The starting design was a nanobody that sat mainly against the strands of a bacterial DUF971 domain-containing protein, with CDR2 supplying much of the contact. All the structures here were predictions, and the changes in binding came from a computational model's assessment of those interfaces, not from measurements.

Target sequence: MTLGKSKTPVIKSLHEVGSYAVGVQWSDGHDSIYPLENLRRFCPCDSCRGNVQGELPQASKRLRQFSRLGAQGVFLGWGDGHETLYTTHQLRELCRCAYCVTEPERPITGG

Starting nanobody: QWQLVESGGGLVQAGGSLRLSCTASGFTGHIIVTGWYRQTAGNEREWVAFISKRGNTRYADSVKGRFTISRDNAKNTVYLQMNSLKPEDTAVYYCAAYLIPPDSFTGYAELYWGQGTPVTVSS

Predicted complex (target, then binder):
């Protein structure tokens, strides 16, 4: 039986990749690897707004906790006490695996 | 011993509002995320909303702009304010908590469910 036709795939598994990244297995067969620094810099909370700039201390980029929130999201707790909460949609949009970057460029507009 | 107790469900006409509550008892200070899910007969549970202990929120697209999740840390209670209710919002609503057990220092969270509170939205 071949499935995986939903608009946003769901998370099947979440795991550490070394000490530097988090891996996500998706219901549509994609496998994403997200460097921890990127997950921290793109944090969508009201303070970070997906755009953390400048040099980050190591504690801000060290993962202390992580948990799959069912099939719908991911919680990340950082060494500095910050929290990052991603939905599946947000994580999928950050994926840069070979299958996700088949388009020549990502559409980015100022308006 | 953990308990998650939902309340506030009931029968309401379309366009109406309800506020659900989820009170955690028997364990304090270790819930990292609380969420609401809903389930109709014969279907899988559908995620509705999350709130972190620091107040960061996320919503399913189907409820954005109509539902608001909030928390009162002093009462160990999370709320779901449901406005502009539609018949398709009819479901049993479940509180879900992700928490770190008291004997864990690794930060791995365990998932716990409430008993559910039924909501019926009539047309």
């Amino acid at each position: 039986m071949t499935l995986g036709k939903s608009k946003t795939p769901v998370i099947k598994s979440l795991h550490e990749v070394g000490s530097y990244a988090v891996g996500v297995q998706w219901s549509d067969g994609h496998d994403s690897i997200y460097p921890l620094e990127n997950l921290r810099r793109f944090c969508p909370c009201d303070s970070c707004r997906g755009n953390v700039q400048g040099e980050l201390p190591q504690a801000s980029k060290r993962l202390r906790q992580f948990s799959r929130l069912g099939a719908q999201g991911v919680f990340l707790g950082w060494g500095d006490g910050h929290e990052t909460l991603y939905t599946t949609h947000q994580l999928r949009e950050l994926c840069r695996c070979a299958y996700c970057v088949t388009e020549p460029e990502r559409p980015i507009t100022g308006g | 011993q953990w308990q998650l107790v939902e309340s506030g469900g009931g029968l309401v006409q379309a366009g109406g509002s309800l506020r659900l509550s989820c009170t955690a008892s028997g364990f304090t200070g270790h819930i990292i995320v609380t969420g609401w899910y809903r389930q109709t007969a014969g279907n899988e549970r559908e995620w509705v909303a999350f709130i972190s202990k620091r107040g960061n929120t996320r919503y399913a697209d189907s409820v954005k702009g109509r539902f608001t999740i909030s928390r009162d840390n002093a009462k160990n209670t999370v709320y779901l304010q449901m406005n502009s209710l539609k018949p398709e919002d009819t479901a049993v609503y479940y509180c879900a908590a992700y928490l770190i057990p008291p004997d864990s220092f690794t930060g791995y969270a365990e998932l716990y469910w409430g008993q559910g509170t039924p909501v019926t939205v009539s047309s």

Numbering runs sequentially along each chain, without an antibody scheme. The binder's V33 in CDR1, F50 in CDR2 and Y98 in CDR3 gathered around target L69, while binder I32 rested on target F75. F50 and the framework residue W47 both touched target Q72. Further along CDR2, S52 hydrogen-bonded to target E83, R54 lay against that same glutamate, and R58 reached the patch around target L85.

The first mutant, V33T+F50Y, changed a valine that touched target L69 and a phenylalanine that touched both L69 and Q72. It was predicted to bind far worse than the start, which remained the baseline. No reliable pose emerged. Each mutation brought a hydroxyl toward a hydrophobic contact, a plausible cost, but the pair alone could not show which was responsible.

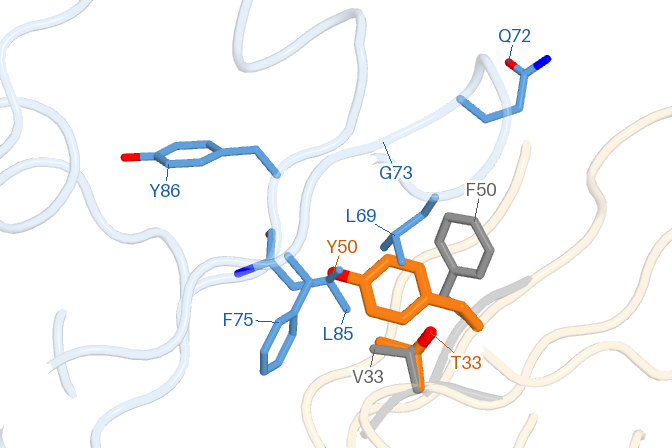
V33T+F50Y laid onto the earlier pose near target L69, Q72 and F75, with old side chains in gray, new ones in orange and target residues in blue. The close-ups each come from a single predicted structure, whose polar contacts are dashed; only those that persist from model to model count as bonds in the text.

S52D replaced the serine that hydrogen-bonded to target E83. The modelled interaction became much weaker, and the binder could not be placed with confidence. An aspartate would have set one carboxylate against another while removing a hydrogen-bond donor, so repulsion was the likely cause.

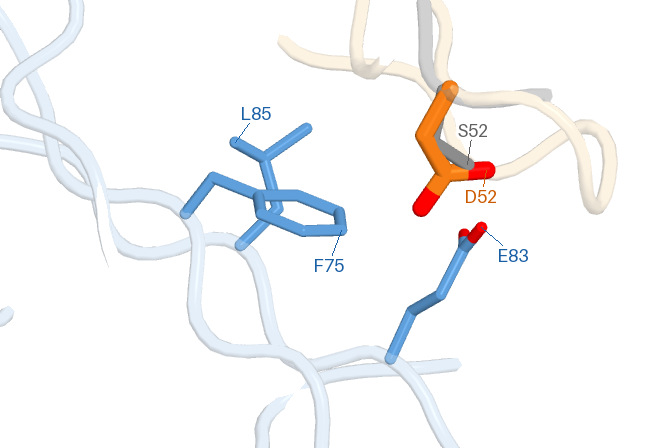
S52D superimposed on the earlier pose, with target F75, E83 and L85.

F50Y on its own added a hydroxyl to the ring lying against target L69 and Q72. This mutant came out far behind in the prediction, with no dependable binding arrangement. F50Y was therefore enough to do serious damage without V33T. The hydroxyl probably lacked either room or a hydrogen-bonding partner to compensate for leaving water.

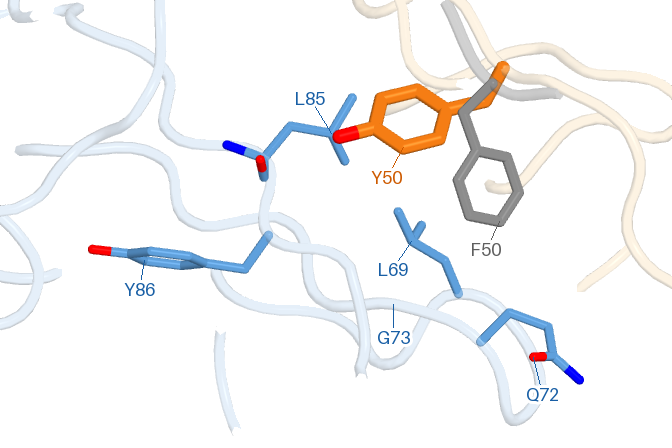
F50Y laid onto the earlier pose among target L69, Q72, G73, L85 and Y86.

Y98E exchanged the CDR3 tyrosine on target L69 for a glutamate. It was predicted to destabilize the complex severely. There was no trustworthy pose to inspect, but a charged, flexible side chain would be a poor substitute for an aromatic face covering a leucine.

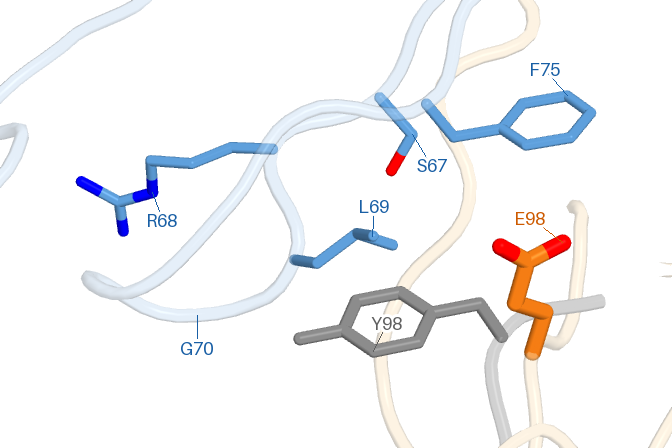
Y98E superimposed on the earlier pose beside target S67, R68, L69 and G70.

R54F+R58K altered both arginines in CDR2. R54 had leaned on target E83, while R58 had touched target P44, L85 and T87 and hydrogen-bonded to Q90 and the L85 backbone. Predicted binding fell sharply, and the model settled on no convincing pose. Phenylalanine removed a positive charge near an acid, and lysine may not have reproduced arginine's hydrogen bonds, but the effects could not be separated.

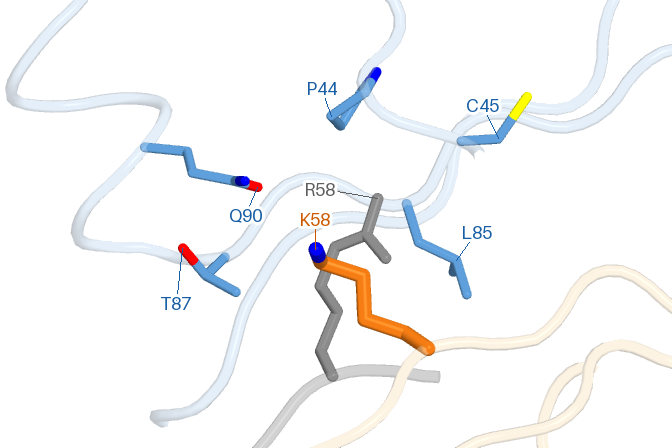
The R58K mutation, shown with target P44, C45, L85, T87 and Q90.

V33F put an aromatic ring in place of the small branched side chain against target L69. The mutant was predicted to bind much worse, and its placement was left uncertain. Since the position stayed hydrophobic, size was the likely problem: the ring may have crowded the space near target L69 and F75.

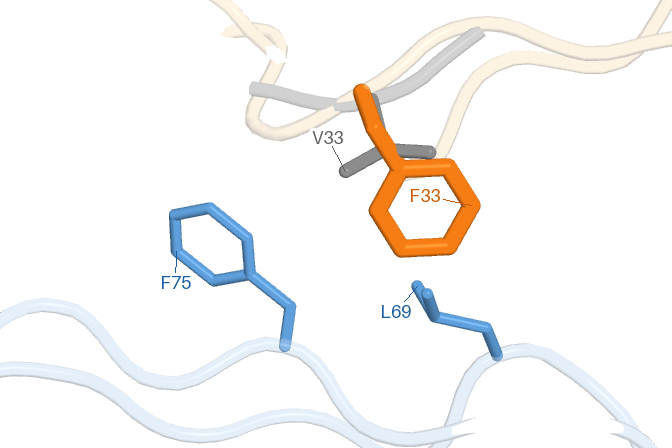
V33F laid onto the earlier pose next to target L69 and F75.

R58Q shortened and neutralized the side chain that spanned target P44, L85, T87 and Q90. The modelled interaction got much stronger, and this mutant became the baseline. Q58 gave up P44 but kept the packing against L85 and T87 and the hydrogen bonds to Q90 and the L85 backbone. Elsewhere, binder W47 gained contact with target T87, and binder F105 with target F66. The compact amide apparently met the same polar needs while letting its neighbors settle closer.

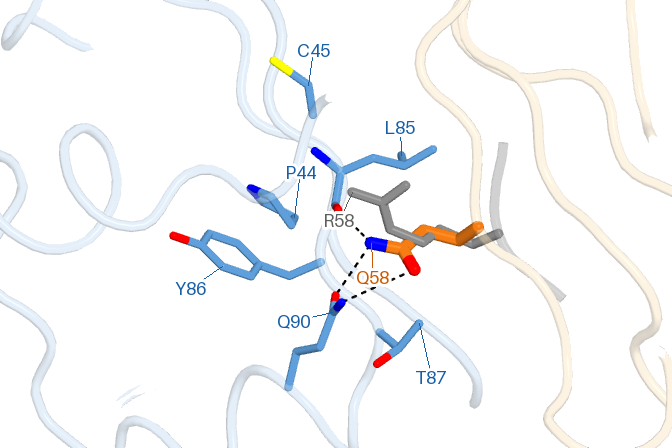
R58Q with target P44, L85, Y86, T87 and Q90.

On that baseline, F105R replaced a CDR3 ring that lay across target E16 and the stretch from L63 to F66. Predicted binding was essentially unchanged, and the mutation was not kept. The arginine made no consistent contact with the target, which suggested that the phenylalanine's packing had been contributing little.

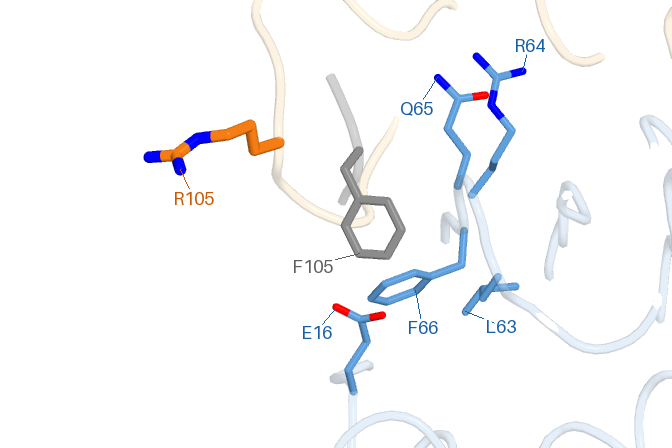
F105R beside target E16, L63, R64, Q65 and F66.

F50I swapped the ring against target L69 and Q72 for a branched aliphatic group. It came out far behind the baseline in the prediction. I50 touched target L85 instead, binder F105 lost target E16 and L63, and a new backbone hydrogen bond between binder G107 and target F66 did not compensate. Taken with F50Y, this pointed to a site suited to a flat ring with no polar tip.

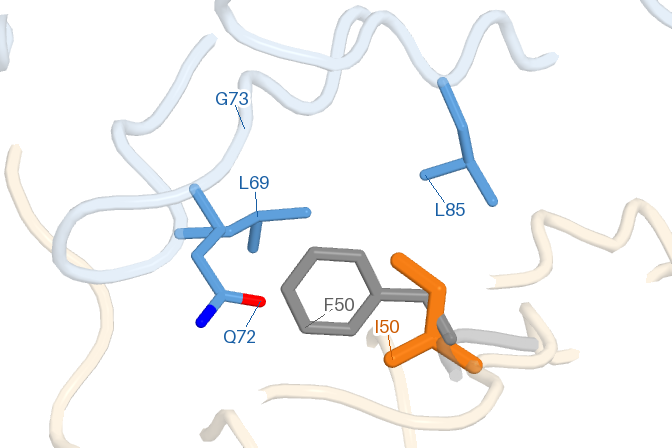
F50I among target L69, Q72, G73 and L85.

R54K changed an arginine that, in this baseline, touched target G81 and E83, hydrogen-bonding to the G81 backbone and, through its own backbone, to E83. The prediction hardly moved, so R54 stayed. Lysine preserved those hydrogen bonds and the packing on E83, and either long, basic side chain seemed able to do the job.

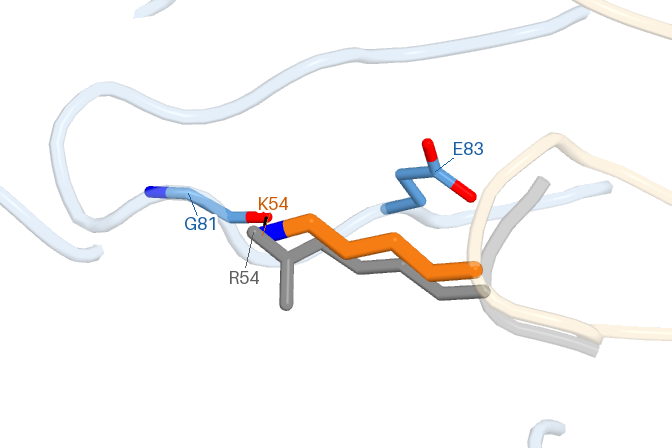
R54K next to target G81 and E83.

F105H put a smaller, polar ring where phenylalanine met target E16 and L63 through F66. The mutant was predicted to bind about as well as the baseline and was not carried forward. Histidine hydrogen-bonded to E16 in place of the broader packing, apparently an even trade.

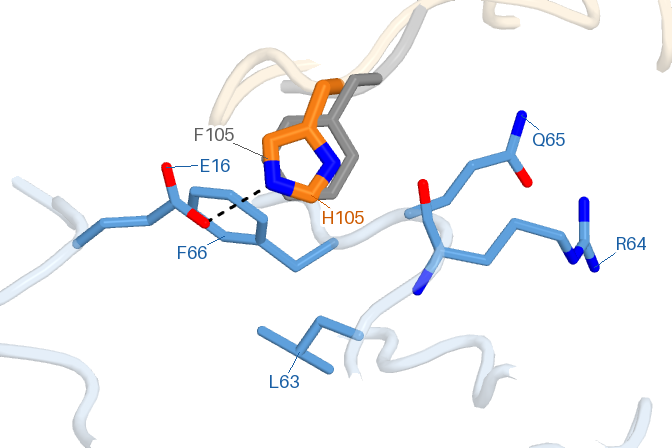
F105H with target E16 and the segment from L63 to F66.

S104G removed a CDR3 side chain that only grazed target Q65. The modelled interaction held level, leaving the baseline as it was. Glycine made no lasting contact, and neighboring F105 slipped away from target E16 and L63, another sign that this packing counted for little.

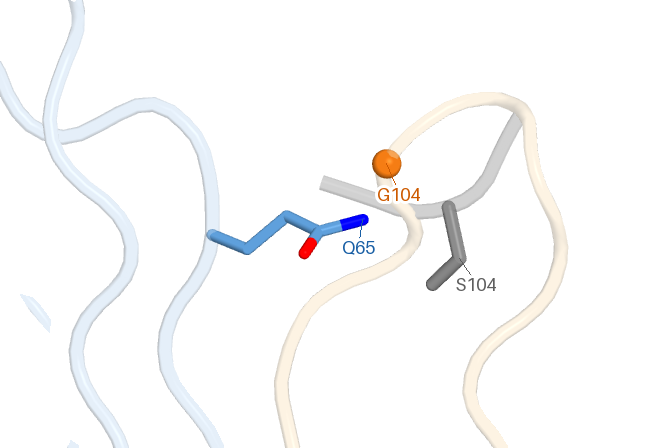
S104G beside target Q65.

Q58E turned into an acid the amide that touched target L85 and T87 and hydrogen-bonded to Q90 and the L85 backbone. This was predicted to destabilize the complex greatly. E58 retained the packing and the bond to Q90, but the bond to the L85 backbone disappeared, as did binder W47's contact with T87. Glutamine and arginine can donate a hydrogen bond to a backbone carbonyl, whereas charged glutamate cannot. That difference, perhaps with the cost of burying a charge, probably explained the loss.

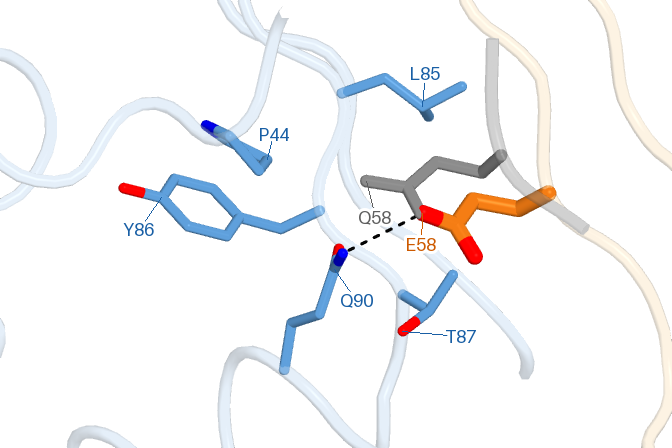
Q58E with target P44, L85, Y86, T87 and Q90.

R54Y placed an aromatic side chain where arginine had engaged target G81 and E83. The mutant was predicted to bind worse. Tyrosine still lay against E83 and kept the main-chain hydrogen bond to it, but no longer reached G81. The hydrogen bond from binder Y37 to target Q72 also vanished. Since lysine had been tolerated, the position seemed to prefer a flexible, positively charged donor.

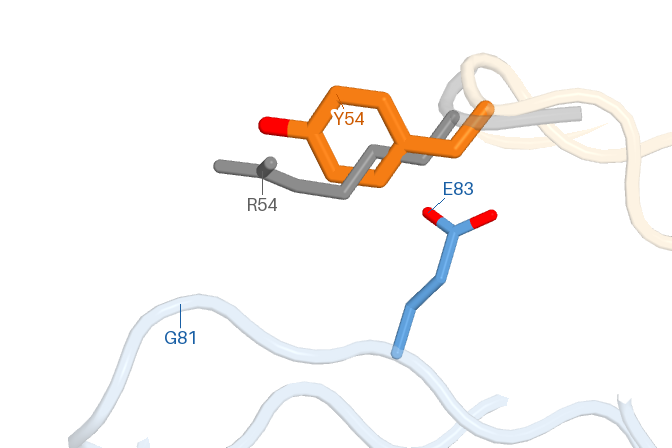
R54Y next to target G81 and E83.

Y98T cut the tyrosine on target L69 down to a short polar residue. The modelled interaction weakened drastically. Threonine only brushed target S67 and L69, and the binder shifted. New hydrogen bonds linked binder Y37, W47 and F105 to target L69, Q72 and Q65, respectively, but Y37 lost its bond to Q72, binder F50 left Q72, and binder Q58 left target T87. Together with Y98E, this suggested that the large ring helped hold the whole interface in register.

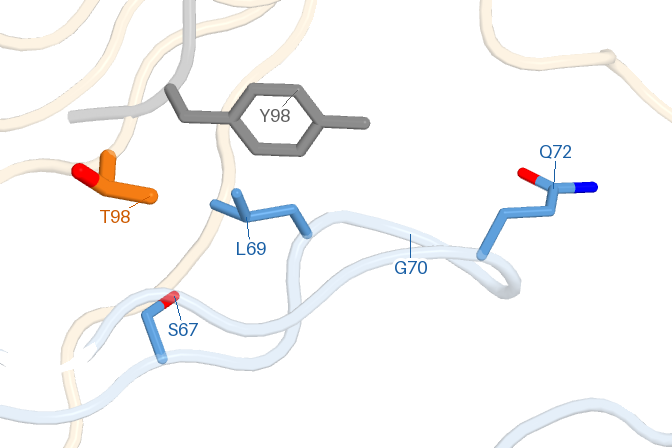
Y98T near target S67, L69, G70 and Q72.

N56A trimmed a CDR2 asparagine that touched target C45 and hydrogen-bonded to the E83 backbone. It came out ahead in the prediction and joined R58Q in the baseline. Alanine rested on target L85, while binder S52 gained packing against E83 and the backbone of binder K53 hydrogen-bonded to it. Binder F105 lost touch with target L63. The smaller residue probably let CDR2 seat more snugly, which outweighed the hydrogen bond it gave up.

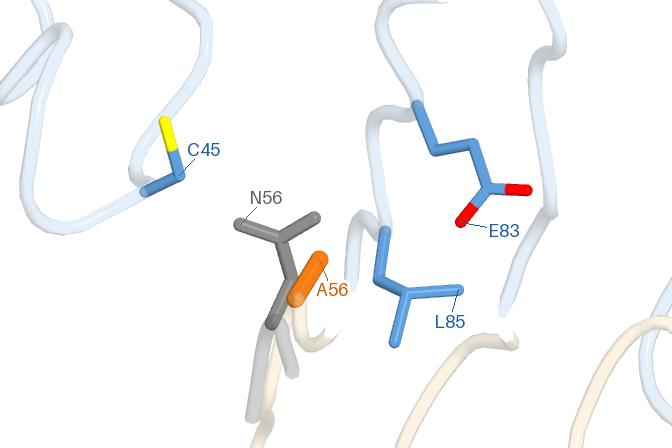
N56A with target C45, E83 and L85.

F105R+L111P changed CDR3 at a phenylalanine that by then only skimmed target R64, Q65 and F66, and at a leucine with no persistent target contact. The pair was predicted to stabilize the complex, and both mutations were carried forward. R105 formed a salt bridge with target E16, hydrogen-bonded to the backbones of L63 and R64, and paired its main chain with that of F66. P111 stayed off the target. Binder A109 gained packing on target R68 and a backbone hydrogen bond with G70 while losing its bond to S67, and binder Y37 lost its bond to target Q72. Because F105R alone had made no difference earlier, proline may have shaped the loop so that arginine could engage. However, N56A had also arrived in between, and L111P was never tested alone, so neither mutation could take the credit.

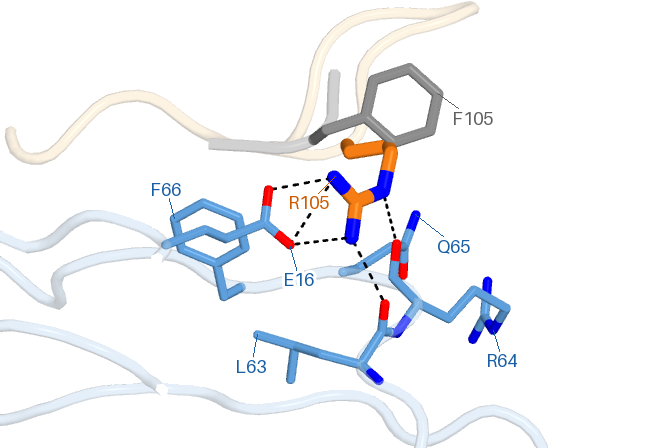
The F105R mutation, shown with target E16, L63, R64, Q65 and F66.

T57W put a bulky ring in place of a CDR2 threonine that had only glancing contact with target L85. The mutant came out level with the baseline in the prediction and was not retained. Tryptophan reached target D46, but the hydrogen bond from the binder's K53 backbone to target E83 was lost, so gain and loss may have cancelled.

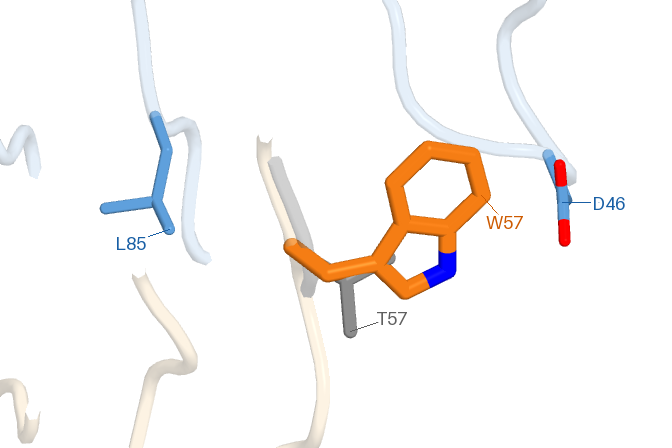
T57W beside target D46 and L85.

The best design overall was N56A+R58Q+F105R+L111P, which had a confidently modelled interface and was predicted to bind far better than the start.

Final nanobody: QWQLVESGGGLVQAGGSLRLSCTASGFTGHIIVTGWYRQTAGNEREWVAFISKRGATQYADSVKGRFTISRDNAKNTVYLQMNSLKPEDTAVYYCAAYLIPPDSRTGYAEPYWGQGTPVTVSS

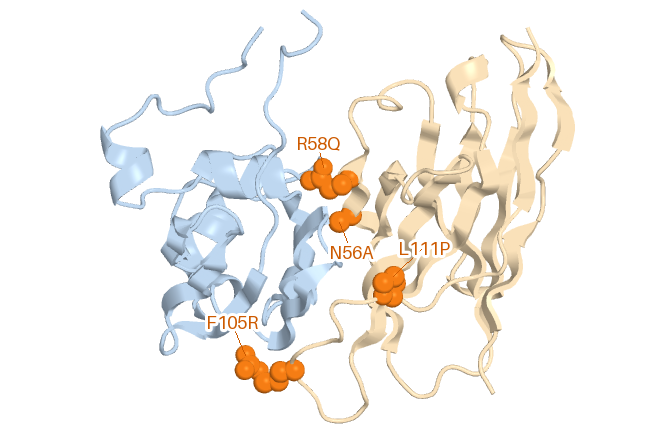
The whole final complex, with the target in pale blue, the binder in pale orange and the side chains that differ from the start as orange spheres.

Against this target, the predictions favored a closely fitted hydrophobic cluster around target L69 and F75, built from binder I32, a small V33, an unsubstituted ring at F50 and a large aromatic at Y98, with W47 alongside on target Q72 and T87. Along the target strand carrying E83 and L85, they favored a CDR2 with a small neutral donor at 52, arginine or lysine at 54, alanine at 56 and glutamine at 58. Binder positions 57, 104 and 105 tolerated the changes tried, and arginine at 105 engaged target E16 and the nearby backbone only in designs that also carried A56 and P111. The predictions argued against acids at binder positions 52, 58 and 98, extra bulk at 33, an aromatic at 54, a hydroxyl on the ring at 50, and loss of the ring at either 50 or 98.